Editing a nanobody against a UPF0235 protein

A valine ends the target chain, offering a branched, nonpolar side chain beside an exposed stretch of backbone. The target is UPF0235 protein ENI85_08465 from a Deltaproteobacteria bacterium, and the binder is a 113-residue nanobody. Every structure and binding effect described here is computed, not measured.

Target sequence: MTTSSRRILSTRLTVKVVPGASRDEIAGWLEESLKIRVVAPPEKGKANSAVEKLLAGALGLSRRAVRVVSGATSQRKTLEISGLSLDEIRSKLAV

Starting nanobody: QVQLQESGGGLVQAGGSLRLSCAASGNALINIAAGWYRQAPGKEREFVAAIFLGGVTMYADSVKGRFTISRDNAKNTVYLQMNSLKPEDTAVYYCASNKGKYWGQGTQVTVSS

Predicted structure:
């Protein structure tokens, strides 16, 4: 019987995104949701791409490791993050 | 072993400005988030600001618009520019990294009215 490696790990994270901000910023946590501001405008997936890039950078992951998987046209989005557990994500976004 | 050293604290009047620096030994701030906490007398330590690997920042609501965190990776140093200071900002300010595993000794900031 073959078991999967722990290297295949994906975590879903709910975010609230404010587009068109004056700067990119992680605004904080509200319970399990991460509040994020991005300079990018809301239209045509630009805010989604900006959120993916910002969080990948903050977590030290490749761009492909962070994807919007739900809420593409909503301020409340679900991201799929490959390679980190929720505890690791919270740890990397704490100082 | 990581060592963090804060500097730049002091006494300043309300409305004034100070710039804090946090120097780290070796490459201690590379590839991790770094930030600032503060502790006022009789209060628990509270988060002030953080800067992450990509340069994105996070601030406590009480300091947004007044404080700016920045990083100089070449100097392995993190800064906190504090403007429009209020007596409520009086505290010992600590540089921190790795979920508070590494702390500096702290630098006193006193804001007089």
């Amino acid at each position: 019987m073959t078991t999967s490696s722990r290297r295949i790990l994906s975590t879903r994270l709910t975010v609230k995104v404010v587009p068109g901000a004056s700067r990119d910023e992680i605004a904080g946590w509200l319970e399990e949701s991460l509040k994020i501001r991005v300079v990018a405008p809301p239209e045509k997936g630009k805010a989604n791409s900006a959120v993916e890039k910002l969080l990948a950078g903050a977590l030290g992951l490749s761009r492909r490791a962070v994807r919007v998987v739900s809420g593409a046209t909503s301020q409340r989005k679900t991201l799929e993050i490959s390679g980190l557990s929720l505890d690791e994500i919270r740890s990397k976004l704490a100082v | 072993q990581v060592q963090l050293q804060e500097s730049g604290g002091g006494l300043v009047q309300a409305g004034g400005s100070l710039r804090l620096s946090c120097a780290a030994s070796g490459n201690a701030l590379i590839n991790i988030a770094a930030g600032w906490y503060r502790q006022a007398p009789g209060k628990e330590r509270e988060f002030v600001a953080a800067i992450f690997l990509g340069g994105v920042t996070m601030y406590a609501d009480s300091v947004k618009g007044r404080f700016t965190i920045s990083r100089d990776n070449a100097k392995n140093t993190v800064y906190l520019q504090m403007n429009s200071l209020k007596p409520e900002d009086t505290a010992v300010y600590y540089c921190a990294s790795n979920k508070g595993k590494y702390w500096g000794q702290g630098t006193q900031v006193t804001v007089s009215s």

Numbering is sequential along each chain, with no antibody scheme. At the start, the binder's framework Y37, CDR2 A50 and CDR3 gather around that valine, target V95. Binder F52 lies against target I26, A58 and L93, while binder T57 pairs its backbone with the target strand at I26.

1. The first mutant changes Y to I at position 59, in CDR2, and its predicted binding is stronger than that of the starting design. The tyrosine only grazes target R23 and E25, and the isoleucine makes no lasting contact. Neighboring binder M58 now reaches target G28, so the benefit may be indirect. The edit is kept.

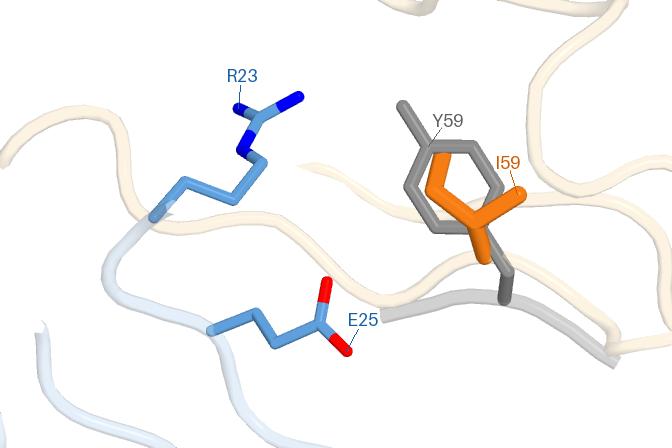
Y to I at position 59 near target R23 and E25, with the old side chain gray, the new one orange and target residues blue. These views use one predicted model apiece and draw its polar contacts as dashes; the text counts only contacts that most of the models share.

2. Next come G to E at position 35 (CDR1) and L to K at position 53 (CDR2). Against the best design so far, this mutant is predicted to bind far more weakly. Binder G35 sits just by target V95, and binder L53 rests on target A58 with a backbone hydrogen bond. No reliable pose emerges, perhaps because charges suit these nonpolar neighbors poorly.

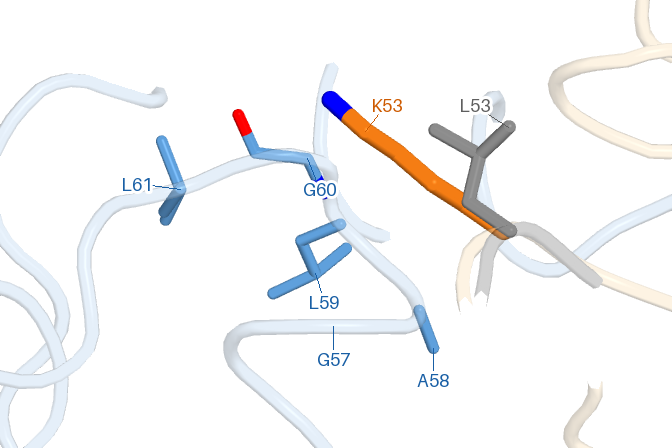
L to K at position 53, overlaid on the earlier pose near target A58 and L59.

3. Changing A to M at position 50 and L to I at position 53 leaves a much weaker binder in the model. The original CDR2 residues touch target V95 and A58, respectively, but the mutant cannot be placed with confidence. Methionine may crowd the valine, though the edits are not separated.

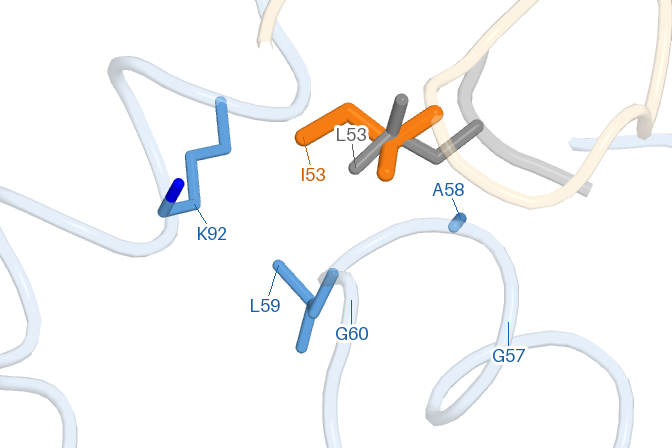
L to I at position 53 near target G57, A58 and K92.

4. The binder takes N to D at position 31, A to N at position 50, S to W at position 97 and K to I at position 99. What follows is a large predicted impairment. Binder N31 is out of steady contact, but A50, S97 and K99 all border target V95, and K99 also touches target A94. Rebuilding so much around the terminus may explain why no dependable pose remains.

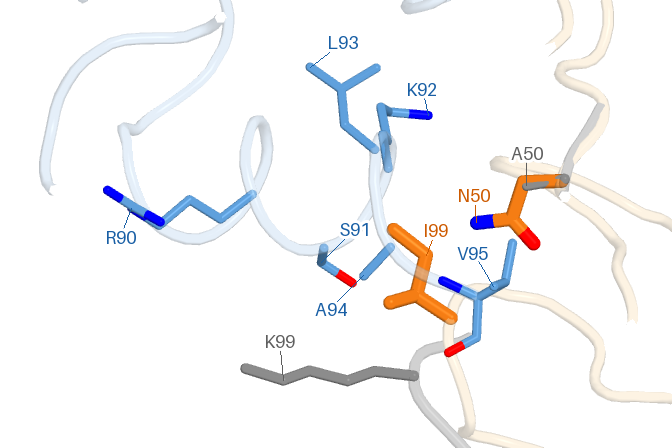
K to I at position 99 and A to N at position 50, overlaid on the earlier pose near target A94 and V95.

5. With L to W at position 53 and N to W at position 98 (CDR3), the mutant is predicted to bind far worse than the best design so far. The leucine meets target A58, and the asparagine brushes target V95. The mutant's placement is uncertain, and either bulky ring could be responsible.

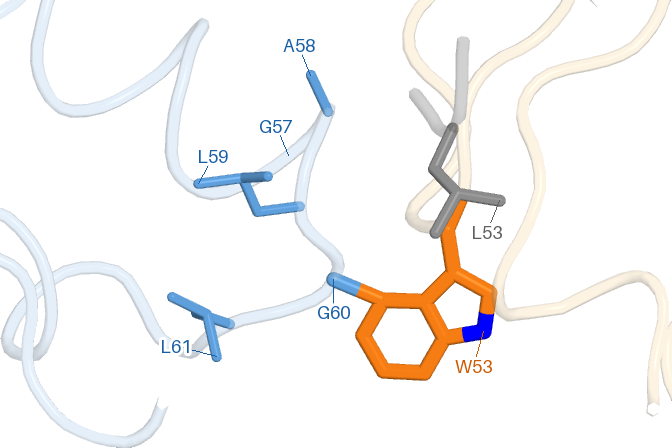
L to W at position 53 near target A58, L59 and G60.

6. Under I to N at position 32 and A to P at position 33, both in CDR1, predicted affinity rises sharply. Position 32 holds no steady contact either way. Where alanine skims target K92, A94 and V95, proline settles against them, and its ring may also stiffen the loop. Binder V56 shifts from target E25 to A58, and binder M58 from target G28 to A27. The credit cannot be divided, and both edits are kept.

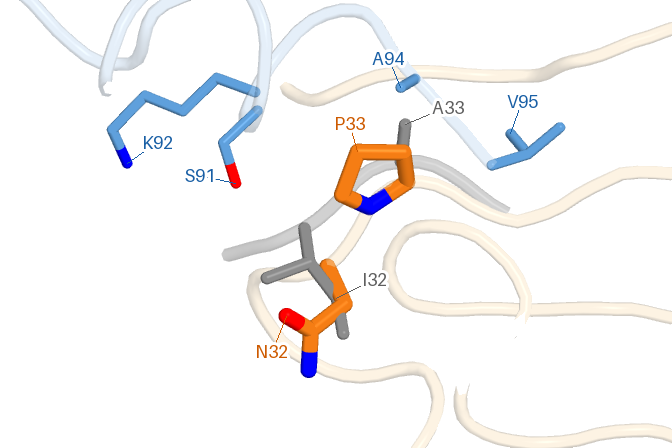
A to P at position 33 and I to N at position 32 near target K92, A94 and V95.

7. This mutant changes F to M at position 52, in CDR2, and its modelled binding is much weaker than that of the best design so far. The aromatic ring spans target I26, A58 and L93, and the methionine version finds no convincing pose. In these surroundings, a flexible chain apparently cannot stand in for the ring.

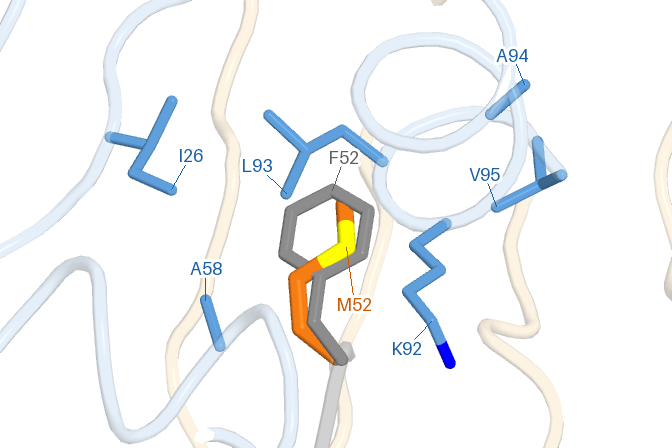
F to M at position 52 near target I26, A58 and L93.

8. Here the edits are P to L at position 33, A to S at position 34, A to G at position 50 and L to I at position 53. Compared with the best design so far, the mutant is expected to bind far less tightly. Binder L33 trades target K92 for L93, and S34, like the alanine, hardly reaches target V95. Binder G50 loosens its hold on that valine, while I53 leaves target A58. Binder Y37 and T57 gain hydrogen bonds, but these apparently fail to offset the lost packing and a broken salt bridge from binder K64 to target E25.

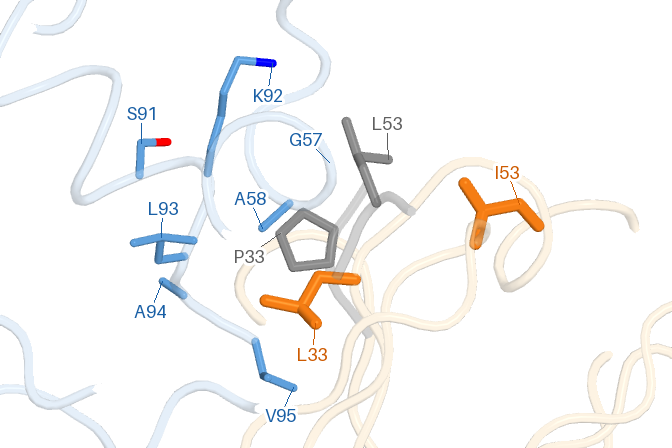
P to L at position 33 and L to I at position 53 near target A58, K92, L93 and V95.

9. Changing G to I at position 100, in CDR3, makes a stronger binder in the prediction. The glycine's backbone hydrogen bond to target V95 disappears, the isoleucine has no steady contact, and binder P33 releases target A94 and V95. In exchange, binder Y37 hydrogen-bonds to the backbone of target V95, and binder N98 to that of target S91. Replacing a flexible glycine plausibly reshapes the loop and reseats the terminus. The edit is kept.

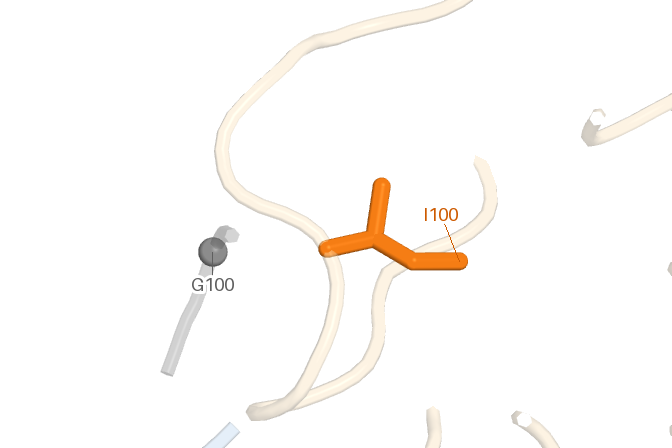
G to I at position 100, with the old binder overlaid on the new pose and no target residue close enough to draw.

10. The binder receives I to S at position 30, F to M at position 52, G to D at position 55 and T to A at position 57. The computed effect is enhanced binding. Positions 30 and 55 stay out of steady contact. Binder M52 keeps target A58 and L93 but gives up I26, while binder A57 preserves the backbone bond to I26. Binder I59 now also pairs with that backbone and touches target E25, and binder M58 moves from target A27 to L93. The extended strand pairing may outweigh the loss of the K64 salt bridge. Methionine at 52, unfavorable alone in mutant 7, evidently depends on context. All four edits are kept.

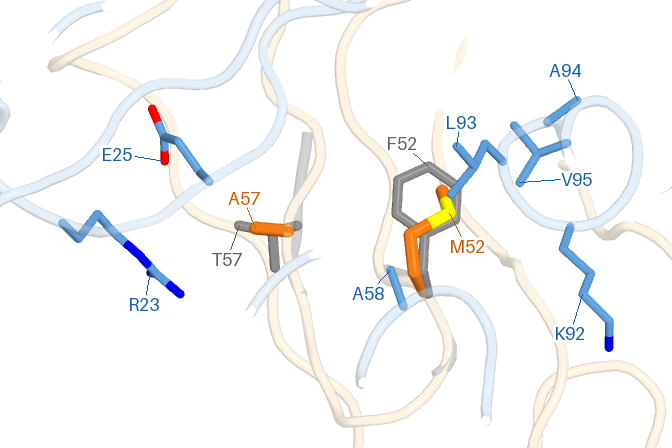
F to M at position 52 and T to A at position 57 near target E25, A58 and L93.

11. According to the prediction, L to G at position 53 gives about the same binding as the best design so far. Leucine rests on target A58, whereas glycine only brushes target G57 and A58. The leucine's contact therefore seems to contribute little. The edit is not kept.

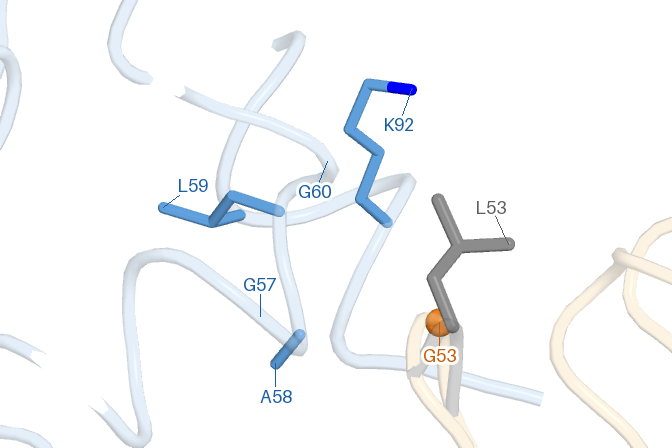
L to G at position 53 near target G57 and A58.

12. Under G to A at position 35 and L to F at position 53, modelled affinity falls steeply. The old residues lie by target V95 and A58, respectively, and the mutant has no trustworthy pose. Both edits add bulk, so space may be short at either site.

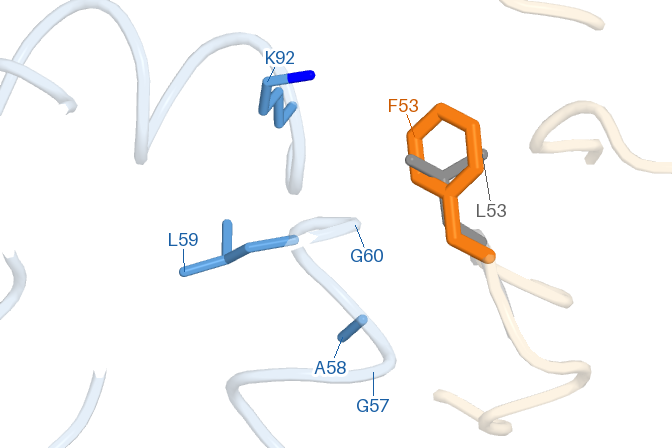
L to F at position 53 near target A58, L59 and K92.

13. This mutant carries P to V at position 33 and V to I at position 56, and its predicted binding is far weaker than that of the best design so far. Binder V33 touches target V95 instead of K92. Binder I56 retains target L54, G57 and A58 but loses I26, and binder A96 lets go of target V95. Even modest changes of shape seem able to unsettle the fit.

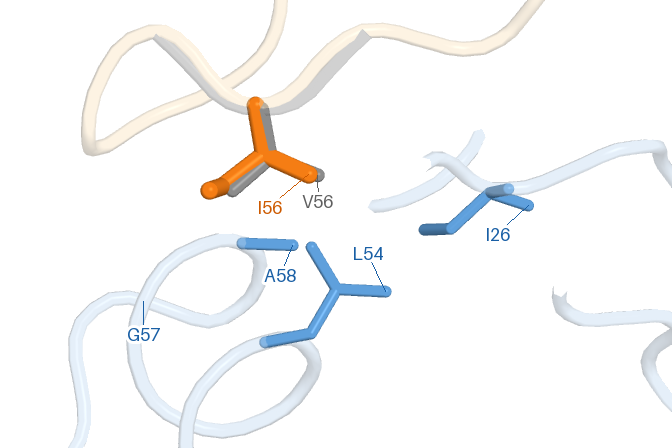
V to I at position 56 near target I26, L54, G57 and A58.

14. With V to P at position 56, the mutant is expected to bind much more weakly than the best design so far. Valine nestles between target I26 and the helix bearing L54, G57 and A58. Proline yields no credible pose, possibly because it distorts the backbone just before the paired strand.

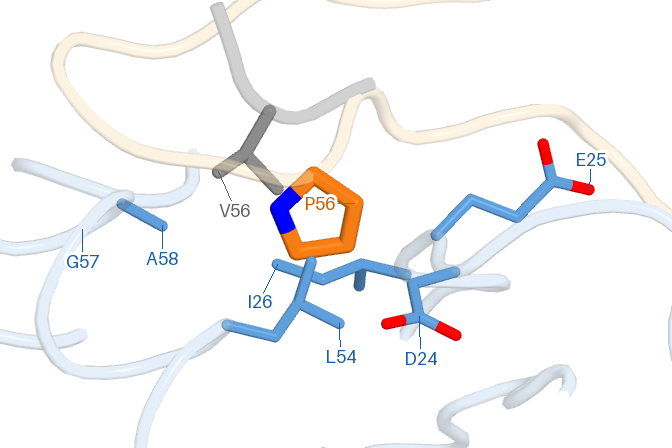
V to P at position 56, overlaid on the earlier pose near target I26, L54 and A58.

15. Changing A to K at position 50 leaves a far poorer predicted binder. Alanine's methyl group sits against target V95, and with lysine the pose becomes unreliable. A long, charged chain probably fits badly here, consistent with the earlier mutants that enlarge this position.

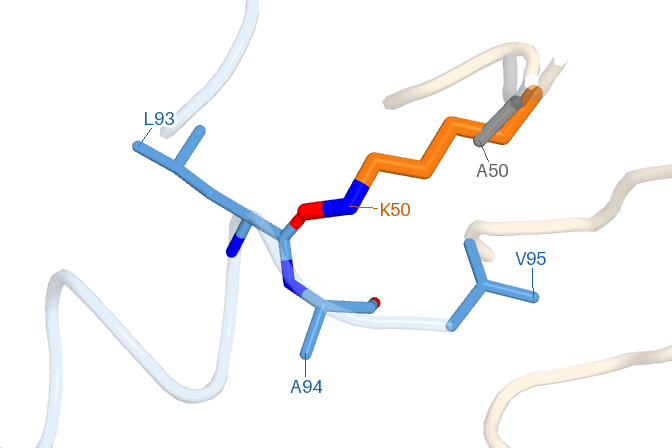
A to K at position 50 near target L93, A94 and V95.

16. The binder is changed from M to L at position 58, in CDR2, and computed binding is impaired. Methionine reaches target I26, G28 and L93, but leucine touches only I26. Binder F47 and A96 also lose target V95. The longer, unbranched chain seems better able to bridge the strand and the final helix.

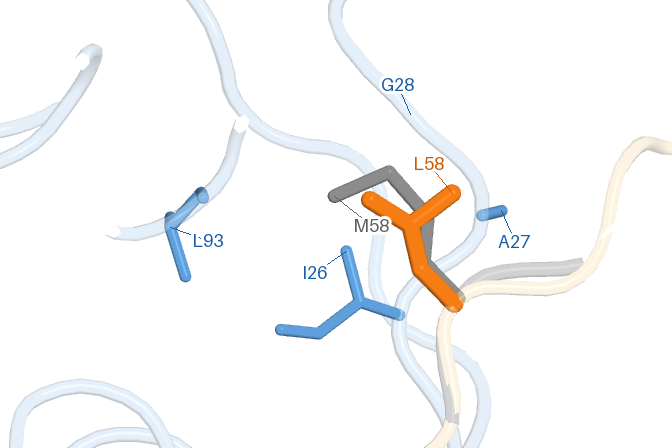
M to L at position 58 near target I26, G28 and L93.

17. With P to Y at position 33 and M to W at position 58, the prediction has the mutant binding far worse than the best design so far. Proline meets target K92, and methionine spans target I26, G28 and L93. No secure pose is found with the aromatic replacements, either of which may be too large.

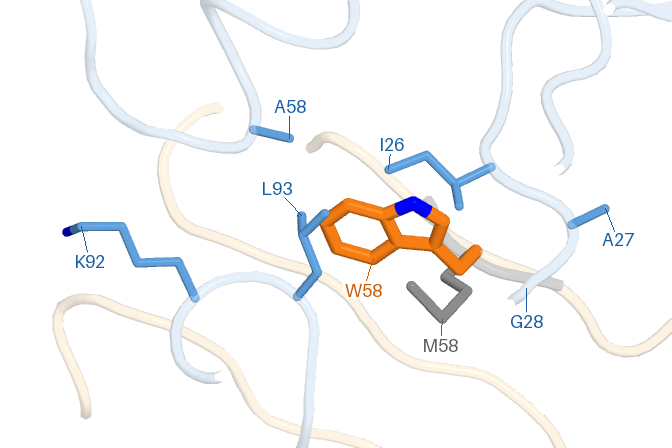
M to W at position 58, overlaid on the earlier pose near target I26, G28 and L93.

The best design overall is mutant 10, which includes the edits of mutants 1, 6 and 9. It is predicted to bind far better than the starting nanobody, with a confidently modelled interface.

Final nanobody: QVQLQESGGGLVQAGGSLRLSCAASGNALSNNPAGWYRQAPGKEREFVAAIMLGDVAMIADSVKGRFTISRDNAKNTVYLQMNSLKPEDTAVYYCASNKIKYWGQGTQVTVSS

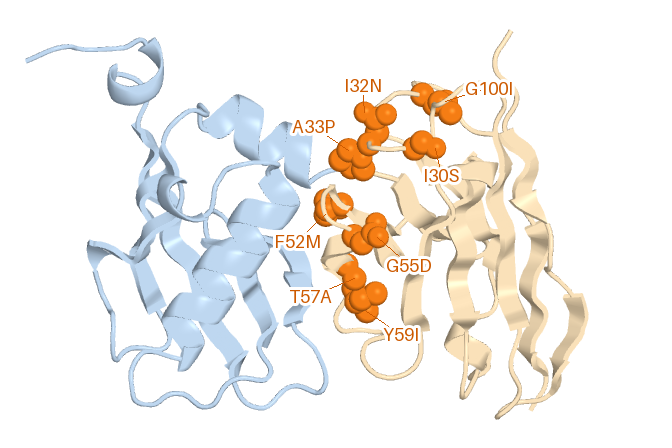
The final complex, with the target pale blue, the binder pale orange and side chains that differ from the start as orange spheres.

The predictions favor a snug, largely nonpolar seat for target V95, formed by binder Y37, F47, a small A50 and A96. Polar groups serve the nearby backbone: binder Y37 bonds to target V95, and binder N98 to target S91 and A94. Compact binder P33 rests on target K92.

Along the target strand, the favored arrangement pairs the backbones of binder A57 and I59 with target I26, while acidic binder D61 forms salt bridges with target K35 and R37. Between strand and helices, binder V56 and the flexible M58 cover target I26, L54, A58 and L93. Binder M52 joins them, but is favored only alongside its companion edits. Position 53 can do without a side chain.

The predictions argue against lysine at binder position 50, proline at 56 and leucine at 58. Mutants that replace P33 or enlarge G35 or A50 also fare poorly, though most carry other edits. Overall, the models favor close fit and backbone hydrogen bonding over added bulk.